The target is the bacterial large ribosomal subunit protein uL18.

Target sequence: MSRKTQQRARMRKVRHRRVRKSIRGDAARPRLNVFRSLKHIYAQVIDDTAGATLLSLSTNTPEIRSQLESGMDRKAQSRLVGQVLGEKMKAQGVSSVTFDRGGYQYHGRVKALAEGVRECGLEF

Starting binder: QPPRWEAVEAQREDGAILYDEDGEIIPENIPSKGRRFLVDRSRPALVDDDDEPWFAAYDLRSKRRGYLVASFLENGALEVLQ

Structure prediction before any mutation:
Amino acid sequence: MSRKTQQRARMRKVRHRRVRKSIRGDAARPRLNVFRSLKHIYAQVIDDTAGATLLSLSTNTPEIRSQLESGMDRKAQSRLVGQVLGEKMKAQGVSSVTFDRGGYQYHGRVKALAEGVRECGLEF
Amino acid sequence: QPPRWEAVEAQREDGAILYDEDGEIIPENIPSKGRRFLVDRSRPALVDDDDEPWFAAYDLRSKRRGYLVASFLENGALEVLQ
Repeated sequence: MSRKTQQRARMRKVRHRRVRKSIRGDAARPRLNVFRSLKHIYAQVIDDTAGATLLSLSTNTPEIRSQLESGMDRKAQSRLVGQVLGEKMKAQGVSSVTFDRGGYQYHGRVKALAEGVRECGLEF
Repeated sequence: QPPRWEAVEAQREDGAILYDEDGEIIPENIPSKGRRFLVDRSRPALVDDDDEPWFAAYDLRSKRRGYLVASFLENGALEVLQ
């Protein structure tokens, strides 16, 4: 939520949108981008063609924080983010995404989030 | 065991994140290609909940301390300089 992260994301969107073609999403099949910090996992659903973030959710989002229960480990929290995000995607008519791991291994919290999304019936 | 600082350089835009001392993302530490850091790979400073090692790092431009995640060195986002 810092100014530099928002500015960096905006600069990335403007500067790299036309050049970064290896992982791209559109309105019908948006890009599910995942990144994490030590305490949190973040996910964005992005229409690269429109240059728009359709959905954004993290373990730091108030909606998610209100659903966290004592005793949930970080993998369980990540799965919850995936489940809520998957339901939101389906509510907007999205049934398929292109998964972007953000350079992390498909393991741990990243895998747990992806499994939560798949539990909602999303294809990727 | 003394640290062994190595210079590393970002090989692409958005391929790595320098995390702050609390392990959180800060905007000035999202490097562009060519950004250089010192990293101590002699031992992990911590291992996260995904069993991934994190190494102590120092941004040569901003003079900030933080961490780089082992995956960024393994996937070629950061390259050790000779």

All structures and outcomes here are computed predictions, untested by experiment.

In the first step, the G23N replacement is predicted to compromise affinity for the target. The binder's loop residue Gly23 makes a backbone hydrogen bond with target Leu38, whereas the Asn23 variant has no reliable binding mode. The loop may need glycine's flexibility or small size. The starting design remains the template.

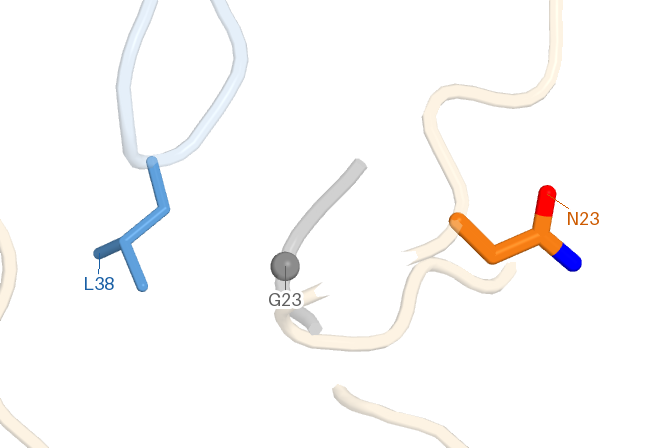
G23N overlaid on the earlier pose near target Leu38, with the old side chain in gray, the new one in orange and target residues in blue. Each close-up shows one of several predicted models, with close polar atoms joined by dashes; only those that persist from model to model count as bonds in the text.

Variant E24R brings a predicted affinity gain and becomes the template. The binder's Glu24 hydrogen-bonds to target Ser37, which Arg24 only grazes. The benefit probably comes from an accompanying shift in pose: binder Gly15 gains a backbone hydrogen bond with target Gly103, and binder Arg12 pairs with target Asp100, albeit near the like-charged Arg31. Binder Glu52 loses its salt bridge to target Arg36.

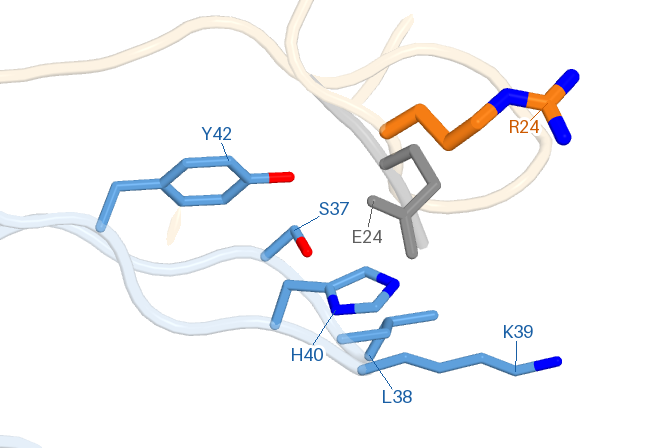
E24R with target Ser37, Leu38, Lys39, His40 and Tyr42.

Together, I25P, D49E and E52D appear highly detrimental to predicted binding. In the template, Ile25 rests against target Phe35 and Tyr42, Asp49 pairs with target Arg74, and Glu52 skims target Arg36 and Gln105. The variant cannot be placed with confidence, and this step cannot single out a cause.

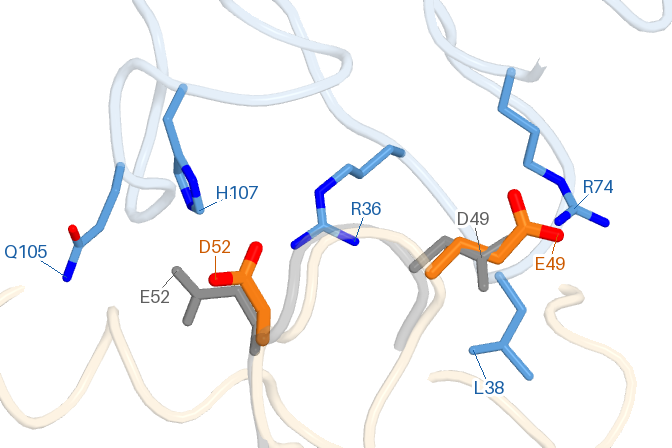
E52D and D49E overlaid on the earlier pose, with target Arg36, Leu38, Arg74, Gln105 and His107.

The I25P replacement alone is predicted to compromise affinity severely, again leaving no dependable pose. Proline shortens the hydrophobic side chain and constrains the binder's loop, probably spoiling the fit against the target's Phe35 and Tyr42 rings. This could suffice to explain the previous step.

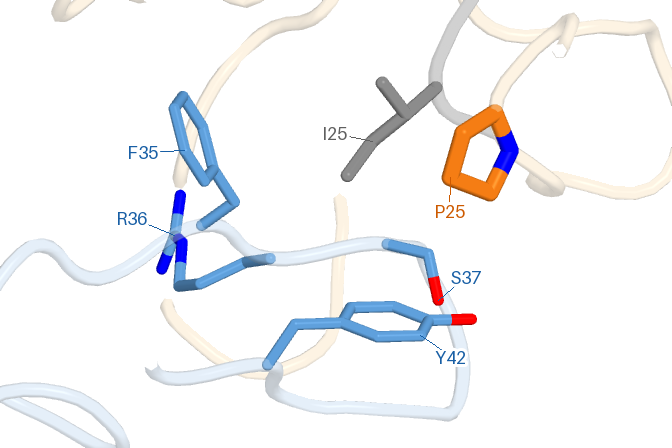
I25P with target Phe35, Arg36, Ser37 and Tyr42.

Combining I25V, K33F and E52D gives a large predicted affinity loss. The binder's smaller Val25 hardly reaches target Phe35, and position 33 makes no lasting contact before or after. Binder Asp52 engages target Arg36 and His107, but the pose moves, breaking the backbone bonds from binder Gly15 and Gly23 to target Gly103 and Leu38. These losses may outweigh the new contacts.

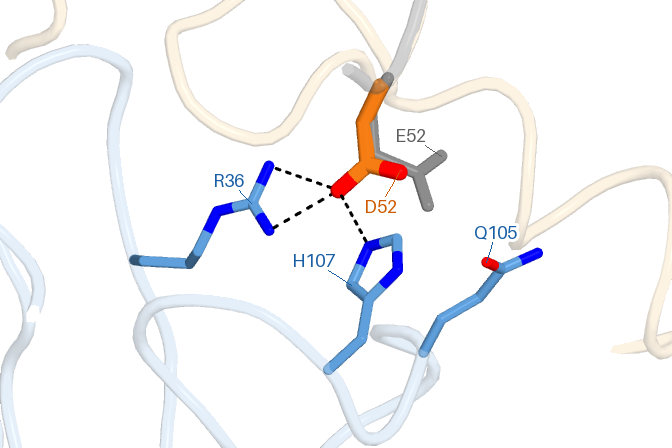
E52D with target Arg36, Gln105 and His107.

G15P appears very harmful to binding in the model. The binder's Gly15 bonds backbone to backbone with target Gly103, while the Pro15 variant finds no convincing pose. Proline's rigid ring and missing amide hydrogen plausibly prevent that close approach.

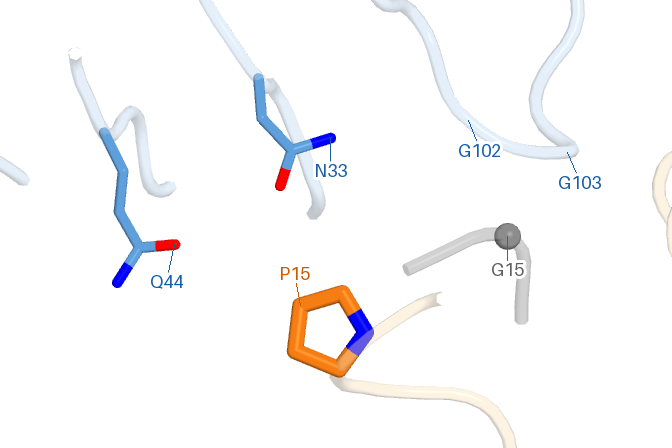
G15P overlaid on the earlier pose, with target Asn33, Gln44, Gly102 and Gly103.

On its own, E52D is predicted to boost affinity greatly and is carried into the template. Where the binder's Glu52 only brushes target Arg36 and Gln105, Asp52 forms a salt bridge with Arg36 and both hydrogen-bonds to and lies against target His107. The charge is unchanged, so the shorter side chain probably positions it better. The earlier combinations evidently masked a useful replacement.

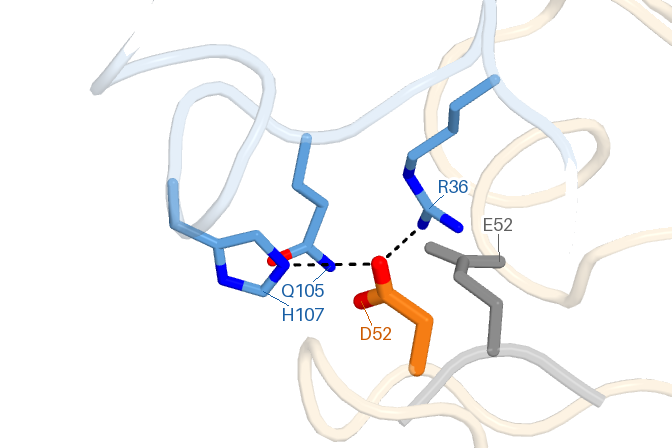
E52D beside target Arg36, Gln105 and His107.

On this template, I25P produces a steep predicted affinity loss. Binder Ile25 now nestles against target Phe35, Ser37 and Tyr42, and with proline the complex is again uncertain. Asp52 does not seem to compensate for disturbing this patch.

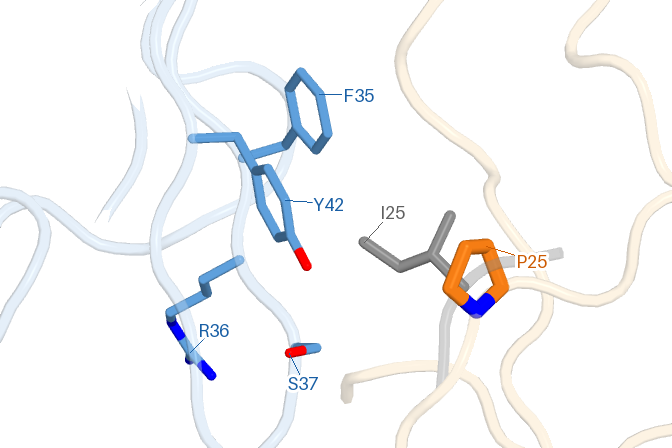
I25P overlaid on the earlier pose, with target Phe35, Arg36, Ser37 and Tyr42.

D50E appears strongly detrimental to modelled binding. Like Asp50, the binder's loop residue Glu50 forms salt bridges with target Arg36 and Arg109, but it loses the backbone hydrogen bond to target His107. Farther away, binder Gly15 releases target Gly103, and binder Gly23 trades target Leu38 for Ser37 and Tyr42. The extra length may preserve the charge pairing at the expense of the fit elsewhere.

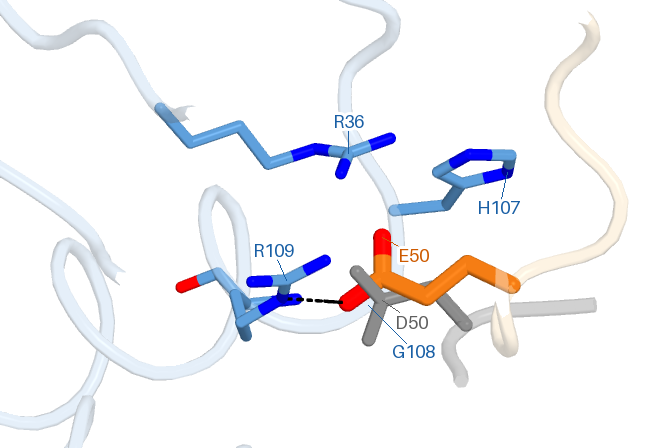
D50E with target Arg36, His107, Gly108 and Arg109.

The D48A replacement is predicted to weaken affinity sharply. Asp48, on a binder strand, forms a salt bridge with target Arg36 that alanine cannot make, and no credible pose remains. That arginine seems to need this partner even with binder Asp50 and Asp52 nearby.

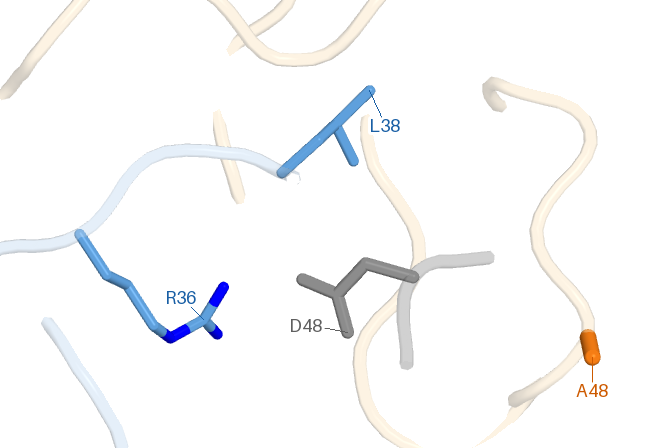
D48A overlaid on the earlier pose, with target Arg36 and Leu38.

The variant carrying R24E, I25P and D49E shows a predicted affinity loss. Binder Glu24 hydrogen-bonds to target Tyr42, where Arg24 has no stable partner, and binder Glu49 adds target Arg109 to the existing pairing with Arg74. However, Pro25 keeps only faint contact with target Phe35 and Ser37, and binder Asp52 loses its hydrogen bond to target His107. The loss is milder than with I25P alone, suggesting that one or both acidic replacements soften it.

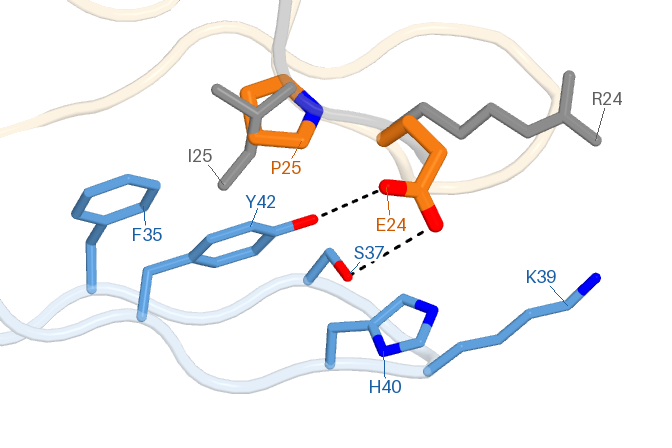
I25P and R24E, with the old binder overlaid on the new pose, beside target Phe35, Ser37, Lys39, His40 and Tyr42.

R12D appears deeply unfavorable for predicted binding and yields no trustworthy pose. The binder's loop residue Arg12 lies close to target Arg31, so an acid might seem attractive. But Arg12 also pairs with target Asp100, and the shorter, negative aspartate probably turns that attraction into repulsion.

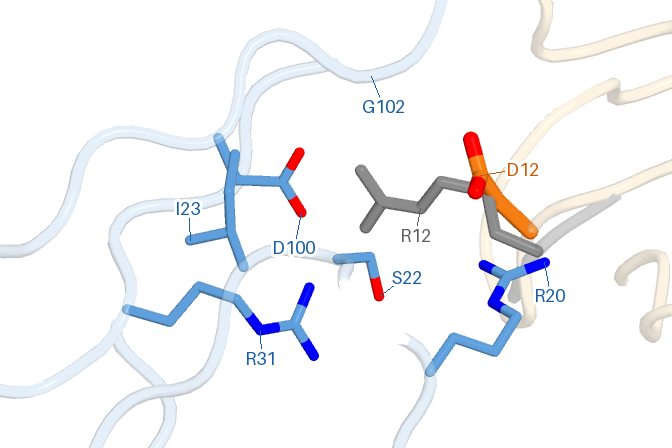
R12D overlaid on the earlier pose, with target Arg20, Ser22, Ile23, Arg31, Asp100 and Gly102.

The I25M, P27G and D49E replacements are together predicted to compromise affinity heavily. Binder Met25 holds target Phe35 but not Ser37 or Tyr42, Glu49 retains target Arg74, and position 27 has no persistent contact either way. The binder shifts, losing its Gly15 and Gly23 backbone bonds to target Gly103 and Leu38. Poorer packing or a looser loop could be responsible.

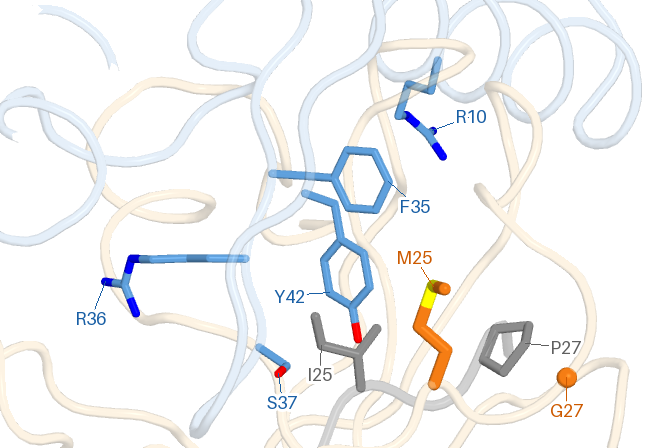
I25M and P27G with target Arg10, Phe35, Arg36, Ser37 and Tyr42.

With R24E, D51G and L73V, the prediction is an affinity gain, and this variant becomes the template. The restored binder Glu24 lightly touches target Ser37 and Lys39, while strand position 51 and helix position 73 make no sustained contact before or after. Some contacts even disappear, including the backbone bond from binder Asp50 to target His107. The contacts do not explain the gain, and no single replacement can be credited.

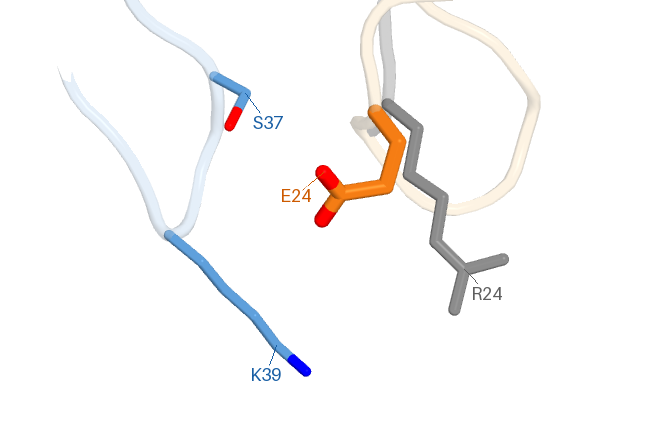
R24E with target Ser37 and Lys39.

G23F, D52E and F72L jointly appear very damaging to predicted binding, with no well-defined complex. All alter contacting residues of the binder: Gly23 bonds to target Leu38, Asp52 engages target Arg36 and His107, and the helical Phe72 leans on target Gly103 and Tyr104. Earlier steps make the first two suspect, but the effect of F72L is unresolved.

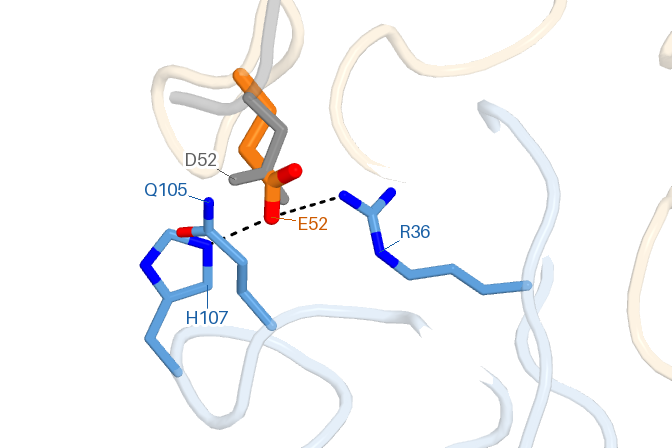
D52E with target Arg36, Gln105 and His107.

The D50L replacement is predicted to cut affinity drastically, and its pose is unresolved. Leucine cannot reproduce binder Asp50's salt bridges to target Arg36 and Arg109 or accept a hydrogen bond from the Arg109 backbone. Taken with D50E, this suggests that both charge and length matter here.

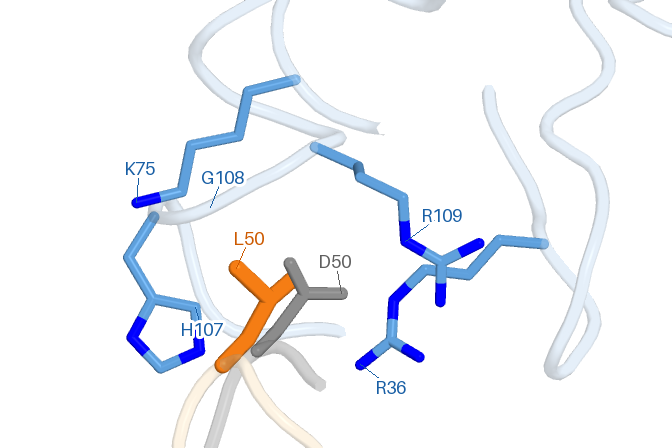
D50L overlaid on the earlier pose, with target Arg36, Lys75, His107, Gly108 and Arg109.

Variant G15P, A16P and S42E gives a large predicted affinity loss. The pose shifts and binder Pro15 lacks glycine's bond to target Gly103, while binder positions 16 and 42 have no regular target contact in either form. G15P probably contributes, given its effect alone.

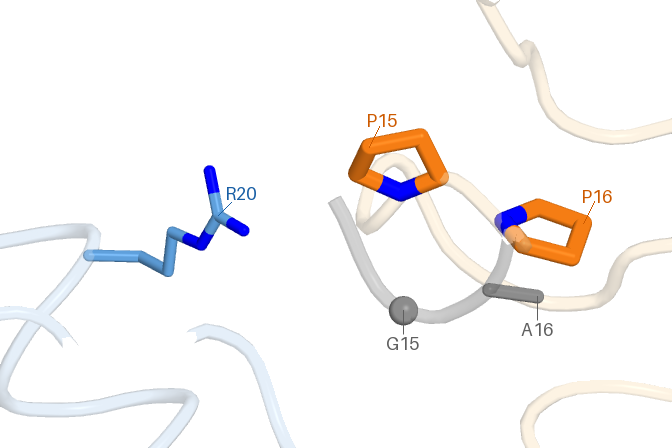
G15P and A16P, with the old binder overlaid on the new pose, near target Arg20.

The best design overall differs from the start by D51G, E52D and L73V, with position 24 back to glutamate. It is predicted to bind far better than the starting binder, through a confidently modelled interface.

Final binder: QPPRWEAVEAQREDGAILYDEDGEIIPENIPSKGRRFLVDRSRPALVDDDGDPWFAAYDLRSKRRGYLVASFVENGALEVLQ

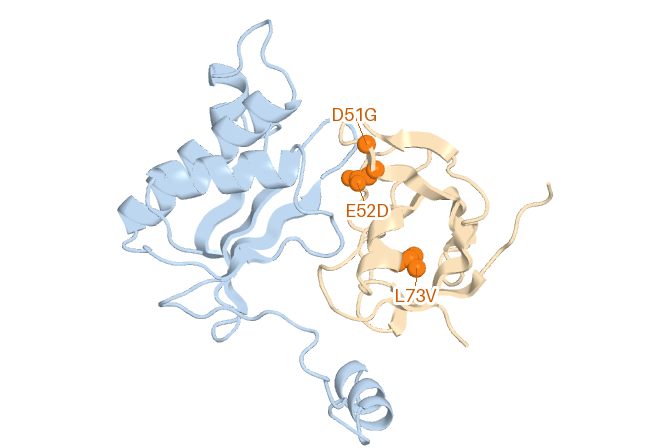
The final complex, with the target in pale blue, the binder in pale orange and side chains that differ from the start as orange spheres.

For this target, the predictions favor a cluster of short acids. Binder Asp48, Asp50 and Asp52 converge on target Arg36, with Asp50 also holding Arg109 and Asp52 holding His107, while binder Asp49 pairs with target Arg74. Elsewhere they favor a positive side chain, binder Arg12, opposite target Asp100, and a branched hydrophobic one, Ile25, against target Phe35 and Tyr42. Glycines at binder positions 15 and 23 suit the backbone bonds to target Gly103 and Leu38. Binder Tyr19, Trp54 and Phe72 add aromatic packing against target Arg36, Leu38 and Tyr104 respectively, though none is varied alone.

The predictions argue against removing the charge at binder positions 48 or 50, lengthening the acids at 50 or 52, reversing the charge at 12, enlarging Gly23, and placing proline at 15 or 25.